The target is the COX assembly mitochondrial protein from Cebinae.

Target sequence: MALDPADQHLRHVEKDVLIPKKMREKARERCSEQIQDFTKCCKDSGVLMVIKCRKENSALKECLTAYYTDPAFYEECKMEYLKEREEFRRTGIPAKKRLQKLPTSM

Starting minibinder: DEEEESEEAEAERLLREVERLIREARRLAARNGSPEARELVASADALREMMKEDPPPSSEIYIRRLADFIRRLQ

Here is the predicted structure of the unmutated complex.
């Protein structure tokens, strides 16, 4: 039995693709205010948004980069990924597919 | 175990979308000539320069909105 089962059970695709994907999703949630501010600036600025919204873009980049480079955030995302993996192993229901119900709404 | 898009694949897809937007913006500017069309080309070029440094949410938002402007100006 491994001392840290999470570390012993991580596959390359989990470390290189799935956990980084979780980090991007969670960081977007954590930086939702910066995303909203950036989006509003883009709506207000029109075609010149790339130029006019540099401050809001920098704030969003700074927020996301802080999470992407934070080892504690990585561990949090890894733990959440593993929790979802274990729940899927128990129920057979992926967390993402629990949100998709479009075909039955009619 | 899933058909999820990797970080590298996402970046490649976004780059292709930006290059498509630049071509469309240049066609519009050549046909139209308006200040707005020229600004659209400048914005699309600026986005390509920033793409490798910008995180995906910024790039995706810019791409979506520039595409919408191109459709409106045609």

None of these binders has been made or tested, so every structure and binding effect is a prediction.

## Candidate 1: positions 4 and 43

Swapping the binder's E to Y at position 4 and S to M at position 43 is predicted to weaken binding greatly. E4 has no steady contact, but S43 hydrogen-bonds to the target's V47 backbone and rests against its V50. Methionine lacks that hydroxyl, which may explain why no reliable pose emerges. The starting design remains the baseline.

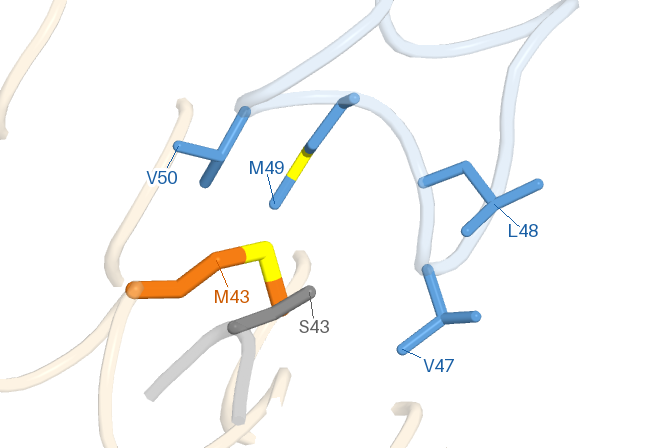
S to M at position 43 near target V47 to V50, with the old side chain gray, the new one orange and target residues blue. These views use one predicted model apiece and draw its polar contacts as dashes; a bond that most other predictions lack is treated as absent in the text.

## Candidate 2: positions 39 and 60

Changing E to Q at positions 39 and 60 leaves predicted binding about the same. Residue 39 moves from the target's L48 to its V47, and Q60 only grazes target M106. Although a few contacts disappear elsewhere, neither negative charge seems essential here. The baseline stays.

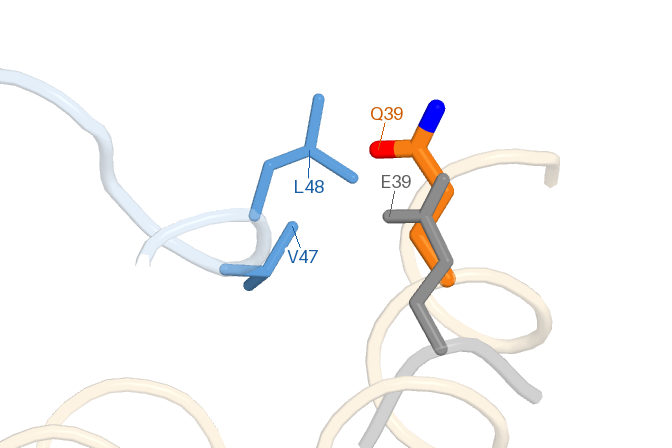
E to Q at position 39, beside target V47 and L48.

## Candidate 3: positions 64 and 65

With R to E at position 64 and R to F at position 65, the candidate is superior by the score. Residue 64 makes no steady contact in either form. R65 lies against the target's C42 and M49, while F65 also reaches its T39 and K43. A flat, nonpolar ring plausibly covers this patch better than a charged chain, though the swaps are not tested separately. Both enter the baseline.

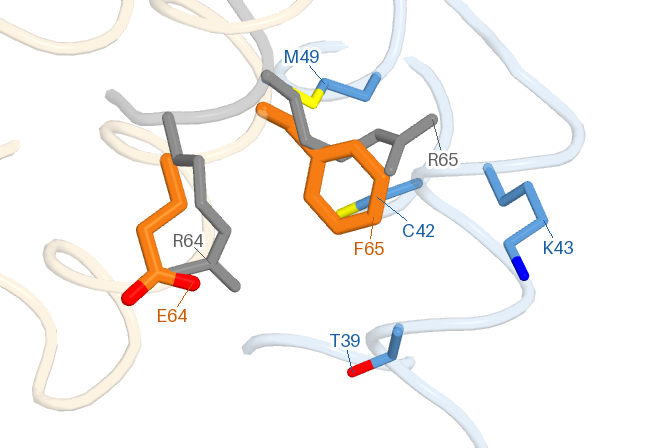
R to F at position 65 and R to E at position 64, with target T39, C42, K43 and M49.

## Candidate 4: positions 6 and 10

Replacing S with H at position 6 and E with W at position 10 is predicted to weaken binding. Residue 6 only brushes the target either way. E10 forms a salt bridge with target R24, whereas W10 merely leans on it, possibly a poor trade. Neither swap is kept.

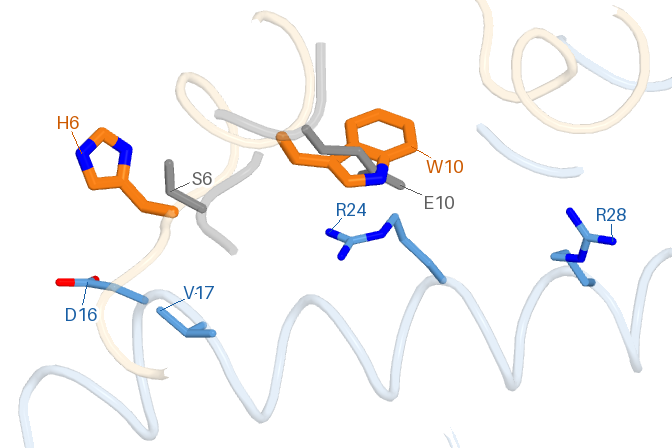
E to W at position 10 and S to H at position 6, with target D16, V17, R24 and R28.

## Candidate 5: positions 4 and 66

The pairing of E to A at position 4 and L to D at position 66 is far inferior by the score, and no dependable pose is found. In the baseline, which stands, E4 touches target L18 and L66 sits against target M49. Putting a carboxylate against that oily methionine is probably costly.

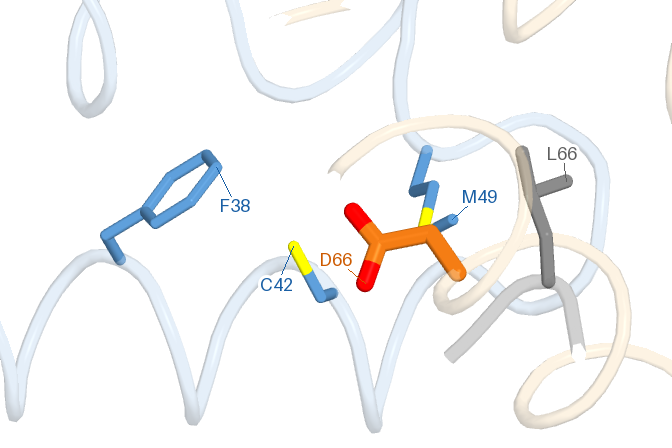
L to D at position 66, overlaid on the earlier pose near target F38, C42 and M49.

## Candidate 6: positions 6 and 54

Here S to K at position 6 joins D to E at position 54, and predicted binding weakens sharply. S6 skims the target's D16 and V17, and D54 pairs with its K61. Glutamate keeps the charge, so these contacts do not readily explain why the candidate has no trustworthy pose. The baseline holds.

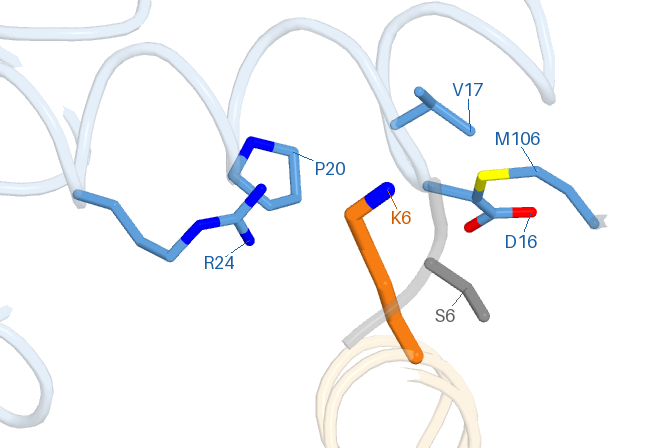
S to K at position 6, with target D16, V17, P20, R24 and M106.

## Candidate 7: positions 56 and 58

Swapping P to Q at position 56 and S to V at position 58 proves far inferior by the score. Residue 56 hardly touches the target in either form. S58 nestles against target F38 and hydrogen-bonds to target N57, but V58 meets target K61 instead, and the pose shifts. Both proline and serine suit the start of a helix, so the binder's third helix may also suffer. Both swaps are dropped.

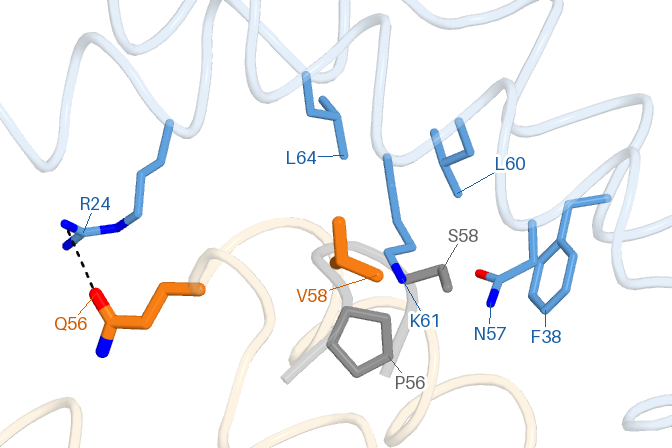
S to V at position 58 and P to Q at position 56, with target R24, F38, N57 and K61.

## Candidate 8: positions 58 and 69

Combining S to V at position 58 with F to I at position 69 is predicted to weaken binding severely. No convincing pose remains. The baseline's F69 covers target G46, V47 and M49, but this second setback with valine points toward the missing S58 hydroxyl. The baseline is unchanged.

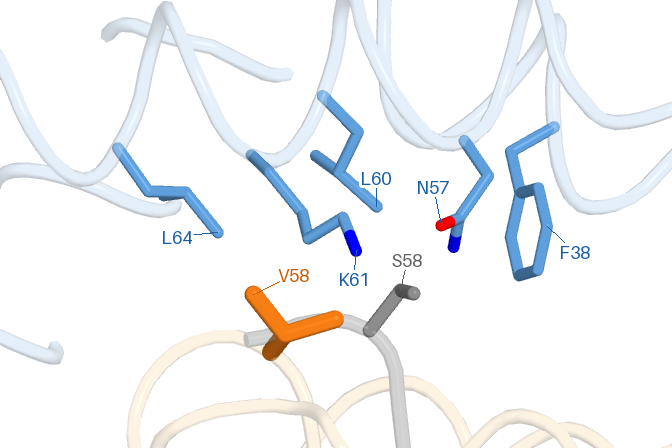
S to V at position 58, with target F38, N57, L60, K61 and L64.

## Candidate 9: positions 56 and 65

A candidate with P to I at position 56 and F to Y at position 65 is much inferior by the score. I56 only grazes target R24. Of the four target residues under F65, Y65 retains just M49, suggesting that the added hydroxyl fits poorly, although losing proline may also matter. Neither swap carries forward.

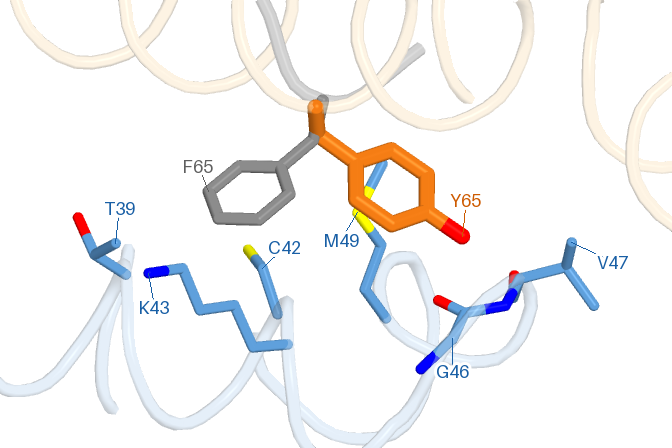
F to Y at position 65, with target T39, C42, K43 and M49.

## Candidate 10: positions 46 and 61

Changing A to I at position 46 and I to L at position 61 greatly weakens predicted binding. Residue 46 keeps target V50 and adds target I51, while residue 61 still meets target F38. The contacts do not account for the loss, and the baseline stays.

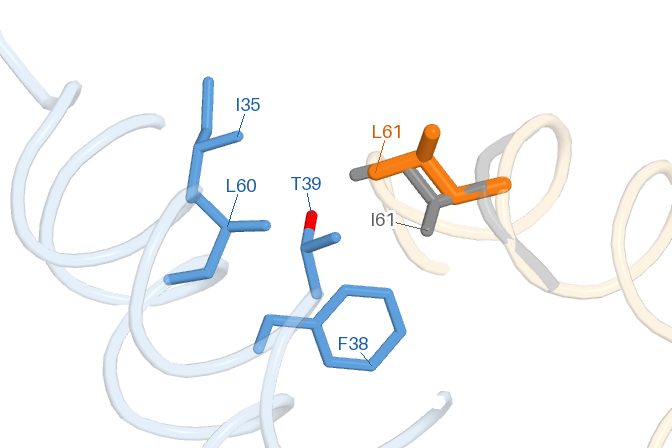
I to L at position 61, with target I35, F38, T39 and L60.

## Candidate 11: positions 10 and 69

With E to R at position 10 and F to N at position 69, the score is essentially level. R10 replaces the salt bridge to target R24 with contact between like charges. N69 keeps target G46 and V47 but lets go of M49. Either both swaps are tolerated or one offsets the other. The baseline is retained.

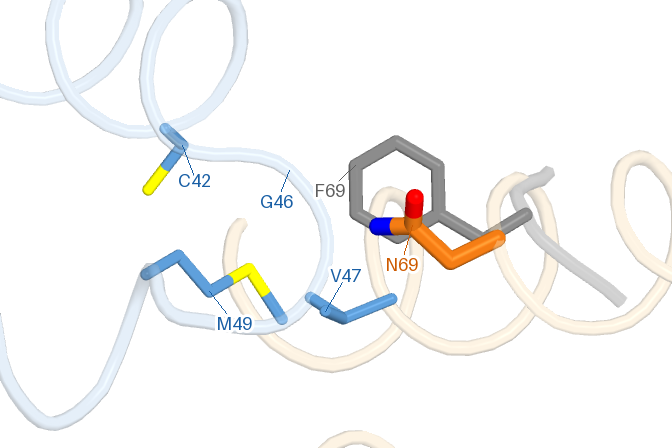
F to N at position 69, with target C42, G46, V47 and M49.

## Candidate 12: positions 7 and 69

Swapping E to Q at position 7 and F to H at position 69 is predicted to strengthen binding. E7 has no steady partner in the baseline, and Q7 just brushes target R24. Like asparagine, H69 touches target G46 and V47 without M49. A compact polar side chain may suit this target loop, though the contacts show no clear source of the gain. This becomes the baseline.

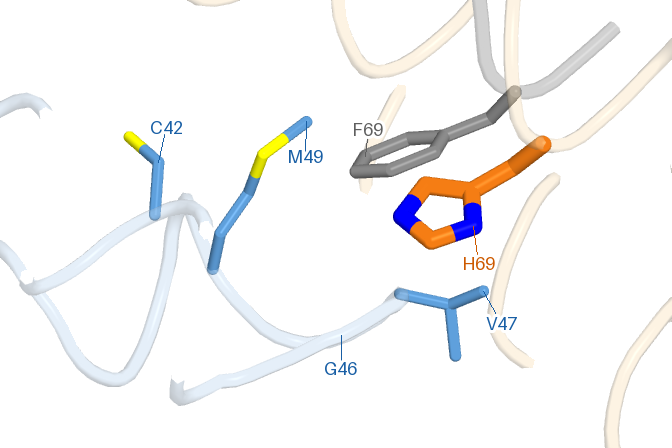
F to H at position 69, with target C42, G46, V47 and M49.

## Candidate 13: positions 5 and 40

Replacing E with D at position 5 and L with Y at position 40 is predicted to weaken binding drastically, leaving no credible pose. E5 lightly touches target V17 and R24, while L40 makes a nonpolar contact with target V47. Tyrosine may be too bulky there. Both swaps are discarded.

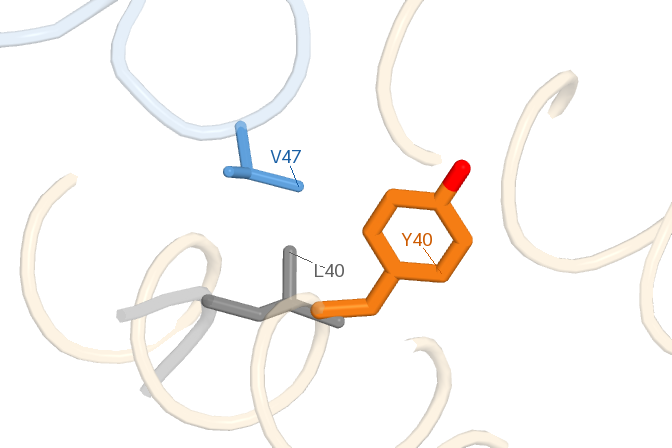
L to Y at position 40, beside target V47.

## Candidate 14: positions 5 and 69

The combination of E to T at position 5 and H to Y at position 69 is inferior by the score. T5 loses glutamate's faint contacts. Y69 adds contact with target M49 and a hydrogen bond to the target's C42 backbone, but the pose shifts, perhaps to accommodate the larger ring. The baseline keeps E5 and H69.

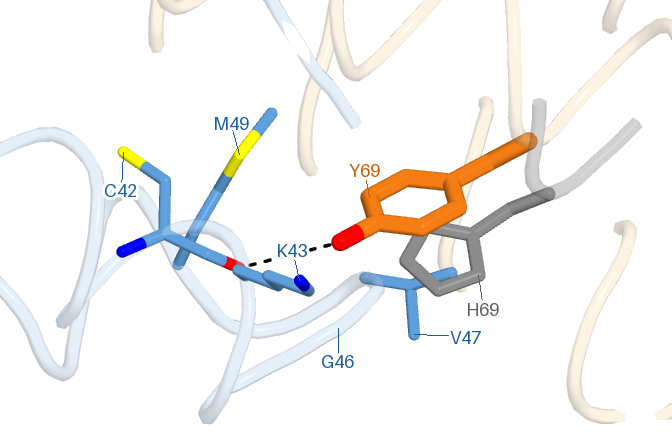
H to Y at position 69, with target C42, G46, V47 and M49.

## Candidate 15: positions 61 and 65

Predicted binding weakens greatly after I to V at position 61 and F to S at position 65. V61 keeps target F38 and adds T39, but S65 reaches only target M49, abandoning T39, C42 and K43. Serine is probably too small to cover that patch. The baseline stands.

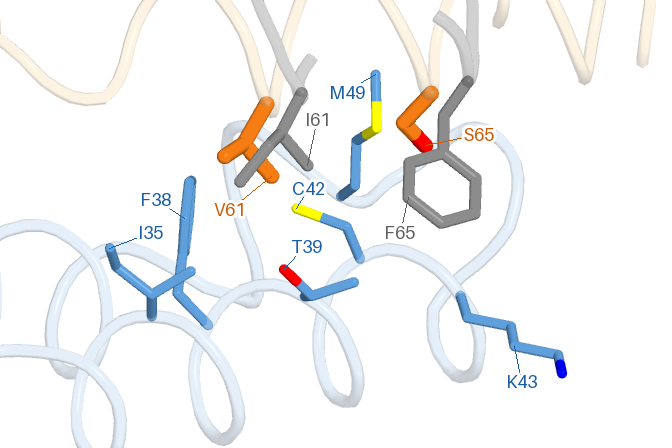
F to S at position 65 and I to V at position 61, with target F38, T39, C42, K43 and M49.

## Candidate 16: positions 46 and 50

Swapping A to L at position 46 and M to Q at position 50 is superior by the score. A46 scarcely reaches target V50, whereas L46 settles against both V50 and I51. Q50 stays marginal, skimming target V50, R54 and N57. Binder E53 and D54 also gain hydrogen bonds to target K61 and N57, respectively.

The extra nonpolar contact may help, but isoleucine reaches the same pair in candidate 10. That candidate's loss could reflect isoleucine's poorer fit in a helix or the accompanying swap. L46 and Q50 join the baseline.

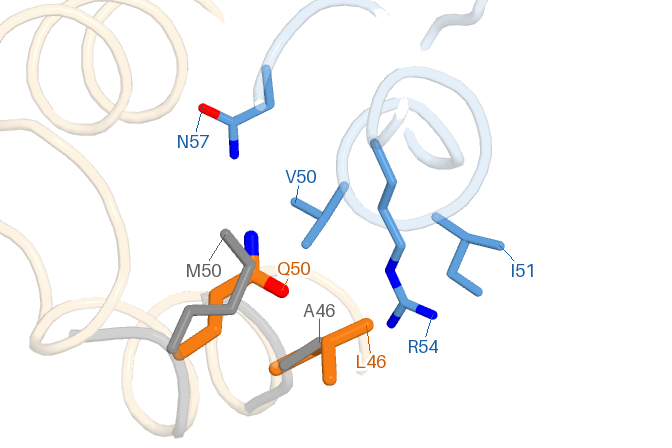
A to L at position 46 and M to Q at position 50, with target V50, I51, R54 and N57.

## Candidate 17: positions 42 and 56

Changing A to E at position 42 and P to D at position 56 is predicted to weaken binding. Residue 42 has no steady contact either way. P56 grazes target R28, while D56 lies against target K61. Binder D54 gains a salt bridge to K61, but both hydrogen bonds gained in candidate 16 vanish, as does binder E10's salt bridge to R28. Proline may help hold this region in shape. The baseline stays.

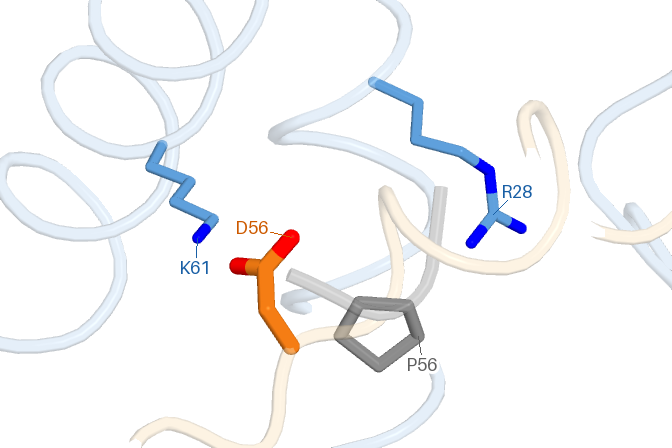
P to D at position 56, with target R28 and K61.

## The final design

Candidate 16 is the best overall and far superior to the start by the score, with a confidently predicted interface. It carries Q7, L46, Q50, E64, F65 and H69.

Final sequence: DEEEESQEAEAERLLREVERLIREARRLAARNGSPEARELVASADLLREQMKEDPPPSSEIYIEFLADHIRRLQ

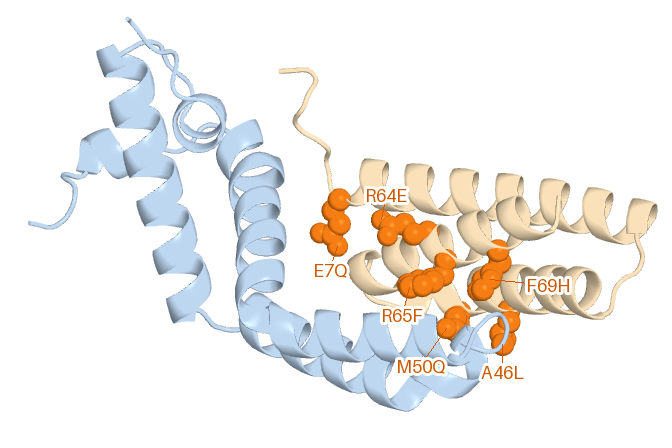
The final complex, with the target pale blue, the binder pale orange and the changed side chains as orange spheres.

## What this target wants

The predictions favor a largely nonpolar face on the binder's third helix, with I61, Y62, F65 and L66 covering the target surface around F38, C42 and M49. At position 69, compact, polar histidine suits the target's G46 and V47. On the second helix, they favor L40 against target V47 and L46 against target V50 and I51.

Small hydroxyl side chains appear to anchor this packing, with S43 bonding to the target's V47 backbone and S58 to its N57. Around it, binder glutamates 4, 10, 53 and 60 pair with the target's K21, R24, R28 and K61, though the charges at 10 and 60 seem less critical.

The predictions argue against replacing either anchoring serine with a nonpolar residue, removing P56, changing I61, adding bulk at 40, placing an acid at 66, or using tyrosine or serine at 65. Because every swap comes paired with another, each single-position preference remains an inference.